Q: A tyrosine on one strand of the target lies beneath a cluster of side chains from the binder's second helix. The target is a twin-arginine translocation signal domain-containing protein, and its partner is a 63-residue minibinder.

The target sequence is: MMSNISRRQFLKGAGVATLAVAAAGVLAGCSNVPDKPTPGVPDKTVHIYYMIGVQPVNGEPVEISVNGLATSVTYETIKANIPANVAADYDCAKKNYNIEKDGTVTVNLQKKASAKPTKQVMIRYYEGTKQLDSGEFTDFISYQDVEEDATKIDLSKLELEKTGYKLDERAAENGIIKAEGKKFYADVFVQEK

The starting binder is: DDEETEYFVQQSTNTLKQLIRRLRRNGKTPESRRRHREFIRRVARINARKAAAHLARVARERQ

Modelled complex:
Amino acid sequence: MMSNISRRQFLKGAGVATLAVAAAGVLAGCSNVPDKPTPGVPDKTVHIYYMIGVQPVNGEPVEISVNGLATSVTYETIKANIPANVAADYDCAKKNYNIEKDGTVTVNLQKKASAKPTKQVMIRYYEGTKQLDSGEFTDFISYQDVEEDATKIDLSKLELEKTGYKLDERAAENGIIKAEGKKFYADVFVQEK
Amino acid sequence: DDEETEYFVQQSTNTLKQLIRRLRRNGKTPESRRRHREFIRRVARINARKAAAHLARVARERQ
């Protein structure tokens, strides 16, 4: 049985899933037990995409190892793996989770009834009078979910250091939320670092 | 409903634009770039399916 684990790690060492299996499976117990009379298919990696609306919860899927013949992931497993940063306010919308042909599971999260109401604020970035995010792909965070009664977005969550820009602290309007019809916007003024 | 559709499309487009820009700036190794492209592609598929389901619902309601 030791060679089975080593063989599995070797076979997956050439693949992209090595990091997820290595994190969980280098020390994980082998599930290749003779409960089935036929030889087992190698385990496979499932990529779970937790989504709130159109936004992925994190910048990568949750990866788990399942039996190679599995066609679904249990509700308990899906619920247990809801990312901690959203688990307090969001829950699963349904109970059945089939594995798609490409090895993915999509999990749409719904806001719990007990969670505080939030609103989505679109963020527009300016350098002086020029809007930086109007026509090209940008590194700027394009929206933020805030509490319904918030009057300002959280400027610390904009990750501006990754954009090559810094906040223009001279602009008093930075991050102030304005309703424009049914949509909420905030302007953020930046300058090159 | 048309406002909801427009908002959904705008949010989906902005999400994908942001992910693509992060790939261009942060994907320095071939493997990292491949993982990020795969992530973006799958998020795009998920959102496209949501858009298609929304449009199908709207069409049924207009019958």

How are its variants judged?

A: Each effect comes from a computed assessment of a predicted interface, so neither structures nor outcomes are measured.

Q: The first step is F39R. In helix 2 of the binder, F39 rests against that tyrosine, Y49, and the target loop residues P56, G59, E60 and P61. For binding, is the variant an upgrade or a downgrade?

A: A large predicted downgrade. The binder has no reliable placement with R39. A flexible, charged side chain is probably a poor substitute for a flat ring among tyrosine and prolines. The start remains the working design.

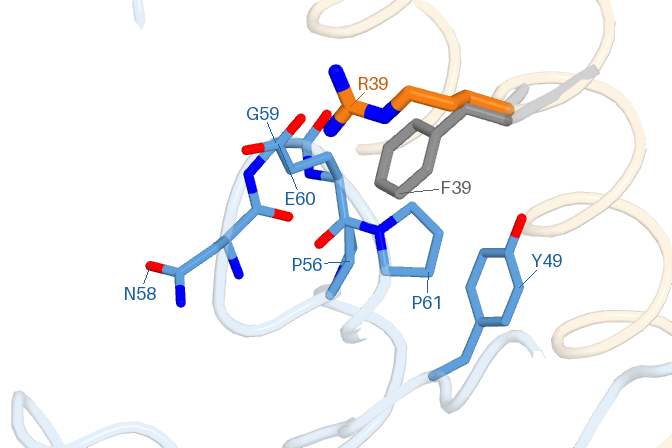
F39R laid onto the earlier pose, with the old side chain gray, the new one orange, and target Y49, P56, N58, G59, E60 and P61 blue. Only one of the repeated predictions is pictured each time, with dashes for its possible hydrogen bonds; the text follows the consensus of the predictions, so the two can differ.

Q: In helix 1, the binder's Q10 lies against target M122. Is binding gained or reduced with Q10I?

A: Sharply reduced, in the prediction, and no convincing complex forms. Isoleucine might seem a natural partner for methionine, but its branching near the backbone or its lack of polarity may be unwelcome here. Q10 stays.

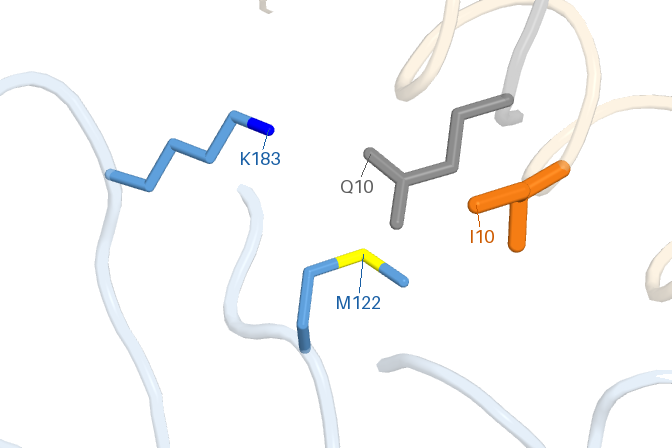
Q10I with target M122 and K183.

Q: Back at the binder ring that meets target Y49 and the P56 loop, explain what F39N does to binding.

A: It severely impairs predicted binding, leaving the binder's position uncertain. Asparagine is small and polar, and likely cannot cover the surface that phenylalanine does. The swap is dropped.

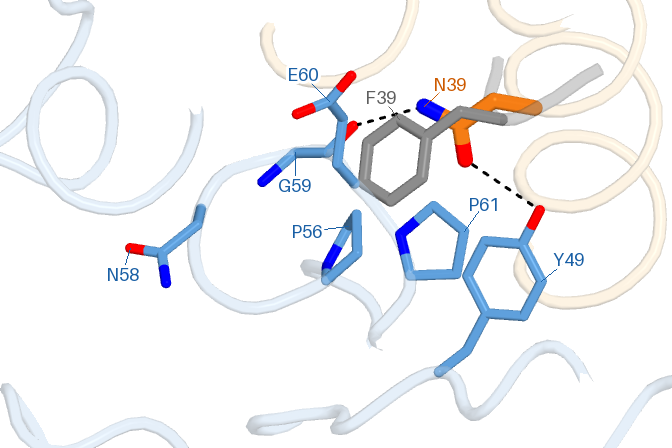
F39N with target Y49, P56, N58, G59, E60 and P61.

Q: Q10R also replaces the glutamine touching target M122. Does binding survive intact?

A: Yes, it is predicted to be about the same. The binder shifts, and R10 finds no lasting partner. That suggests this contact with M122 is dispensable, and that a long polar side chain suits the position better than isoleucine. The working design keeps Q10.

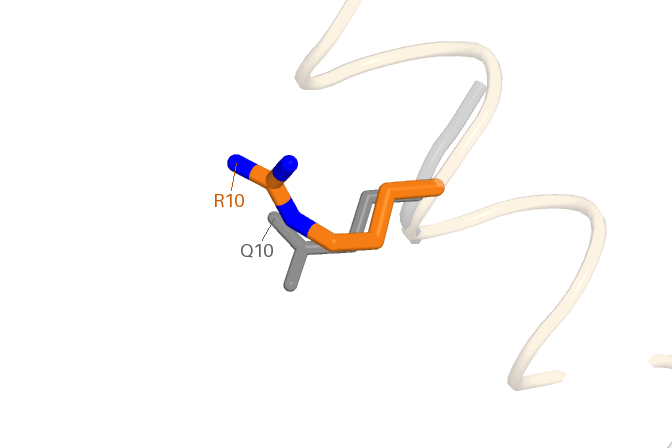
Q10R, with the old binder laid onto the new pose.

Q: The next step pairs T13K in helix 1 with A51L in helix 2. Neither original residue touches the target consistently. Does the variant gain or lose affinity compared with the working design?

A: It gains predicted affinity. The binder settles differently, but neither K13 nor L51 makes a stable contact, so the contacts don't explain the gain, and neither swap can be credited alone. Both enter the working design.

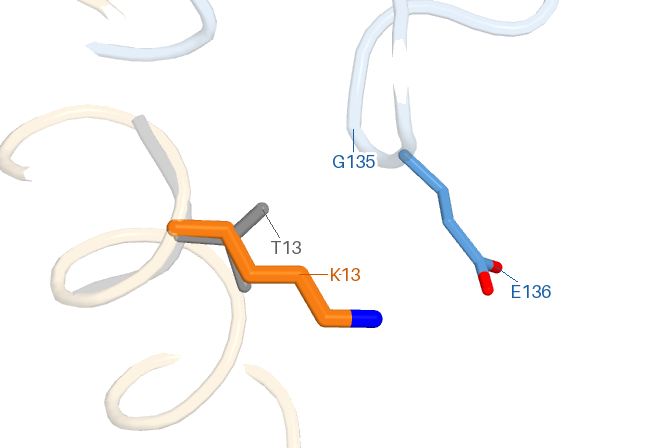
T13K near target G135 and E136, with the old binder laid onto the new pose.

Q: In helix 2, N47 sits against target V54 and hydrogen-bonds to its backbone. Is N47A an upgrade or a downgrade?

A: A steep downgrade in modelled binding, with no dependable bound arrangement. Alanine gives up both the hydrogen-bonding amide and much of the bulk that meets V54, and either loss could matter. N47 is retained.

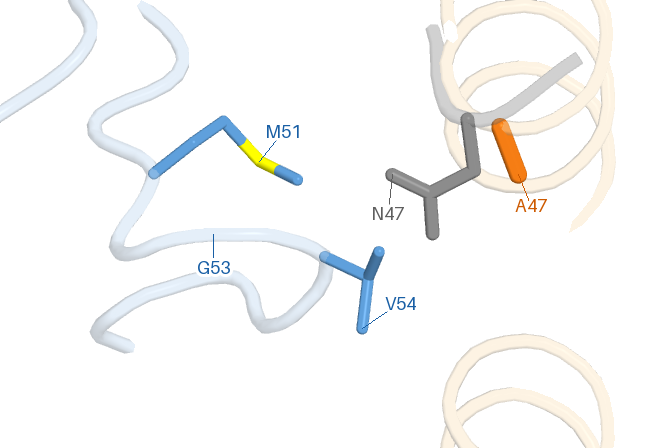
N47A laid onto the earlier pose, with target M51, G53 and V54.

Q: F39Y adds a hydroxyl to the binder ring lying between target Y49 and the P56 loop. Is binding gained or reduced?

A: Greatly reduced, according to the prediction, which again cannot place the binder with confidence. The hydroxyl may crowd the loop or be buried without a partner. Together with arginine and asparagine, this points to a need for a nonpolar side chain of the proper shape. F39 stays.

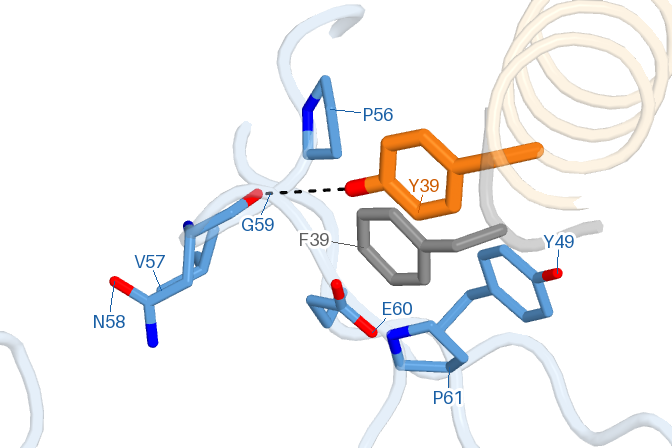
F39Y with target Y49, P56, V57, N58, G59, E60 and P61.

Q: The binder's K13 has no regular partner on the target. Explain what K13I does to binding.

A: It leaves computed binding essentially unchanged. The pose moves and I13 meets target G15, outside the main site, but touching a glycine apparently adds little. The working design keeps K13.

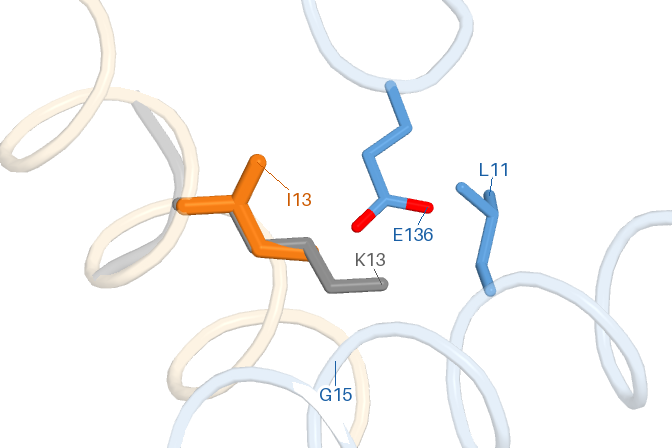
K13I with target L11, G15 and E136, the old binder laid onto the new pose.

Q: N26, toward the end of helix 1, also makes no consistent contact with the target. Does binding survive N26E intact?

A: Yes, and it is predicted to improve. E26 has no steady partner either, but the binder repositions, bringing its E3 against target K182 and its Q18 against target Y143. The benefit may be indirect, perhaps from a negative charge tempering an arginine-rich stretch of the binder. N26E is carried forward.

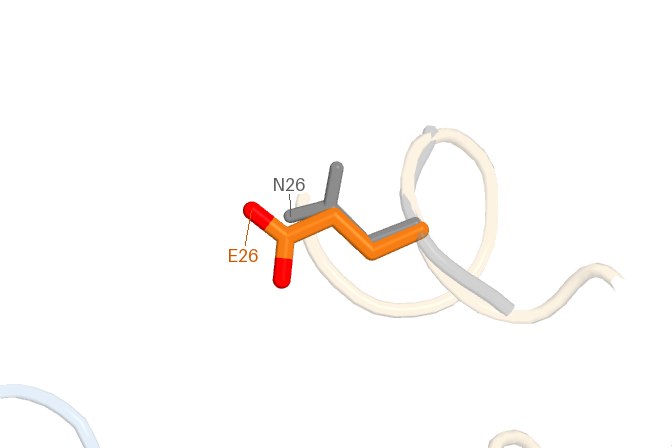
N26E, with the old binder laid onto the new pose.

Q: In helix 2, R42 lies on target Y49 and T104 and forms a salt bridge with D102. Does R42V gain or lose affinity against the working design?

A: It gains affinity in the prediction. V42 keeps the contacts with Y49 and T104, while the binder's R41 takes over the bridge to D102. Binder I20 also reaches target F137. On the other hand, binder E38 comes near the like-charged D102, and binder E3 and T15 lose their packing against target K182 and Q55. A compact nonpolar group plausibly suits this strand surface when a neighbor can supply the charge. R42V joins the working design.

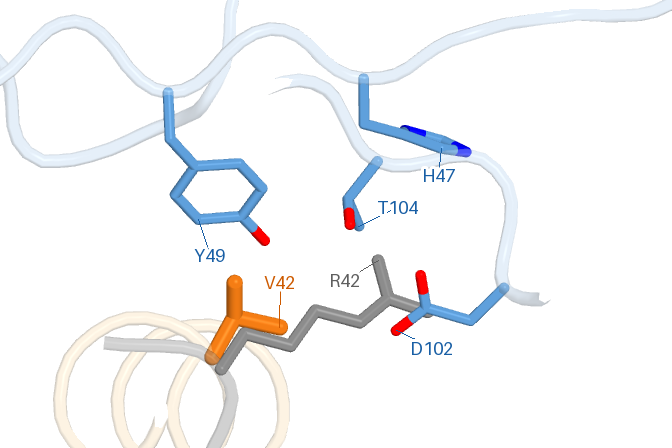
R42V with target H47, Y49, D102 and T104.

Q: V42S puts a serine where that valine meets target Y49 and T104. Is it an upgrade or a downgrade?

A: A predicted downgrade. S42 touches Y49 and hydrogen-bonds to it, but lets go of T104. As the binder shifts, its R41 loses the bridge to D102 and its Q11 loses a hydrogen bond to target Q120, though E38 also moves away from D102. The new hydrogen bond seems not to repay those losses, so V42 stays.

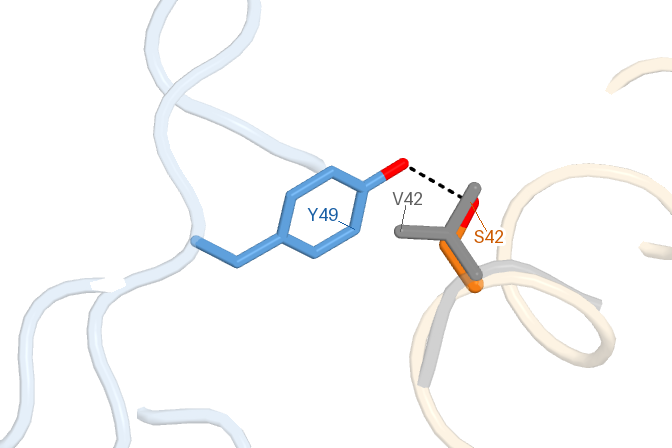
V42S beside target Y49, with the old binder laid onto the new pose.

Q: Now take S12M and N47F together. In helix 1, S12 only grazes target V54, while N47 rests on it and bonds to its backbone. Is binding gained or reduced?

A: Neither; predicted binding is about level. In a shifted pose, M12 and F47 both press on V54. The hydrogen bond from position 47 is gone, but binder T15 now bonds to the V54 backbone. Binder K17 meets target E136, while L19 and I20 leave target P56 and F137. Added bulk and the replacement bond may compensate in a way alanine cannot, though the two swaps' effects can't be separated. Neither is kept.

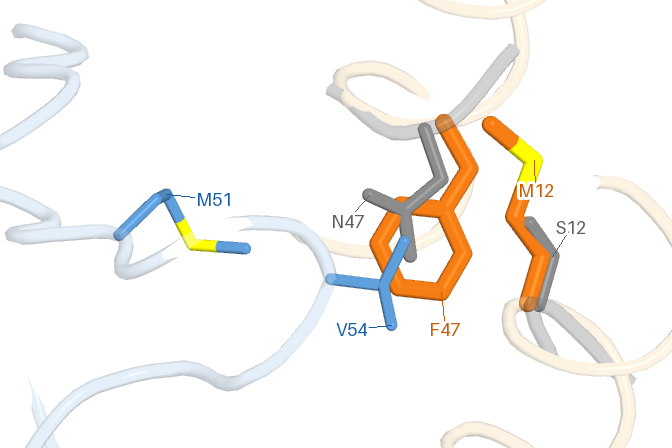
N47F and S12M with target M51 and V54, the old binder laid onto the new pose.

Q: Early in helix 1, E3 brushes target E180, G181, K182 and K183. Explain what E3S does to binding.

A: It leaves expected binding much as it is. S3 has no persistent contact, and binder Y7 picks up a hydrogen bond to target Q120. The glutamate probably contributes little despite the nearby lysines. The swap is not adopted.

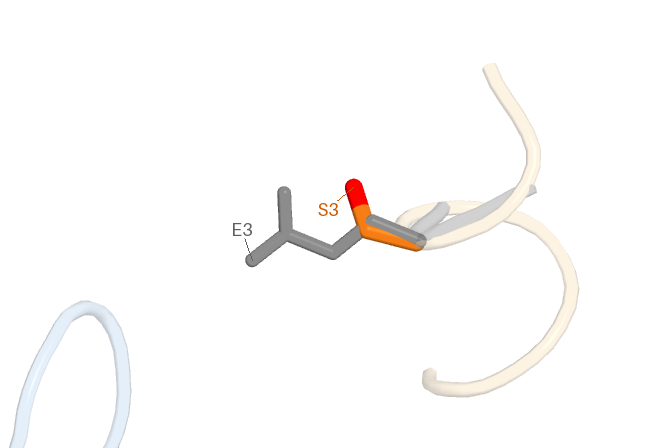
E3S, with the old binder laid onto the new pose.

Q: R24, also in helix 1, makes only glancing contact with target F137. Does binding survive R24K intact?

A: Yes, intact as modelled. K24 holds on to nothing, and binder T15 regains contact with target Q55. Exchanging one positive side chain for another at the rim likely changes little. R24 remains.

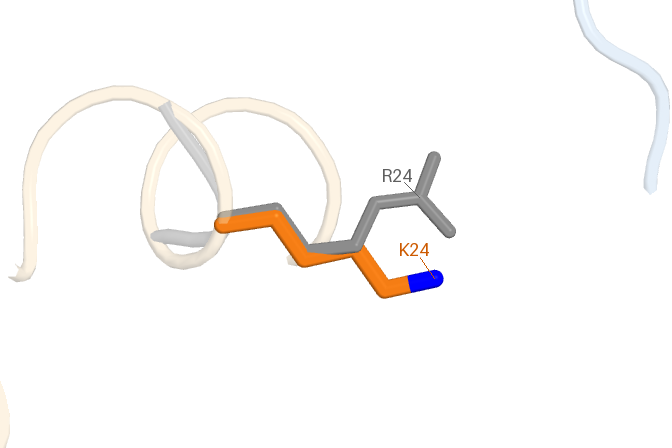
R24K, with the old binder laid onto the new pose.

Q: On the same helix, Q18 skims target I141 and Y143. Does Q18L gain or lose affinity compared with the working design?

A: Neither; predicted affinity is conserved. L18 does not settle on those residues, and binder I20 slips off target F137. The position seems too peripheral for a nonpolar side chain to help, so Q18 stays.

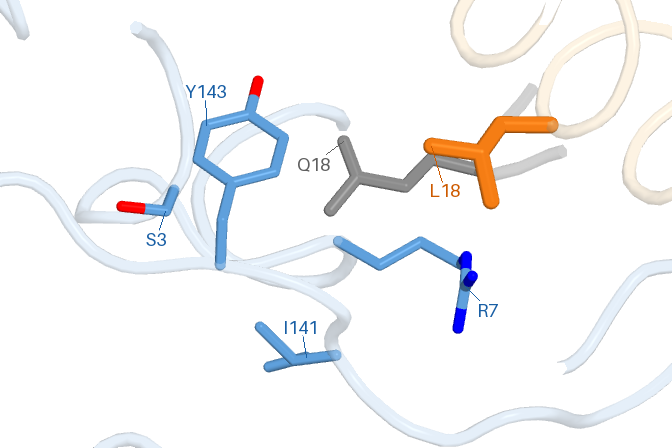
Q18L with target S3, R7, I141 and Y143.

Q: Which design ranks best overall?

A: The one carrying T13K, N26E, R42V and A51L. It ranks far above the start, and its interface is confidently predicted.

Its sequence is: DDEETEYFVQQSKNTLKQLIRRLRREGKTPESRRRHREFIRVVARINARKLAAHLARVARERQ

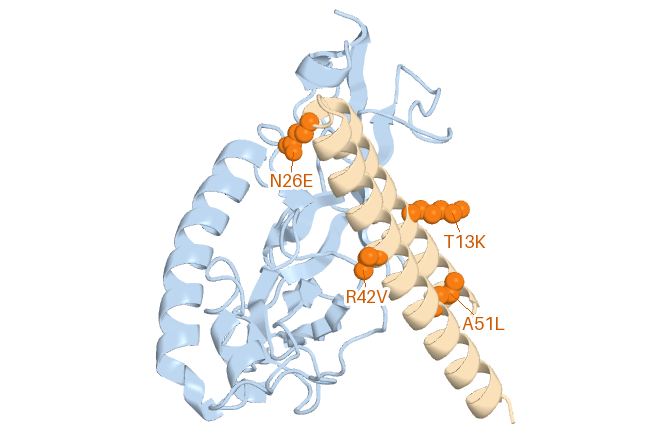
The whole complex, with the target pale blue, the binder pale orange, and the T13K, N26E, R42V and A51L side chains as orange spheres.

Q: What does this target want from a binder?

A: The predictions favor a nonpolar patch on helix 2 around target Y49: phenylalanine at 39, valine over arginine or serine at 42, and V43 and I46 alongside. Polar contacts surround that patch. Binder R41 and R45 pair with target D102, R49 pairs with E100, and K50 bonds to G53 and N108, although these positions, like 43 and 46, are not varied. At 47, asparagine supplies both packing and a backbone hydrogen bond to target V54; phenylalanine is tolerated there in the company of M12.

On helix 1, they favor a long polar side chain at 10 and allow some freedom at 3, 13, 18 and 24. They also favor E26 and the K13 and L51 pair, without steady target contacts. They argue against arginine, asparagine or even tyrosine at 39, isoleucine at 10, serine at 42 and alanine at 47.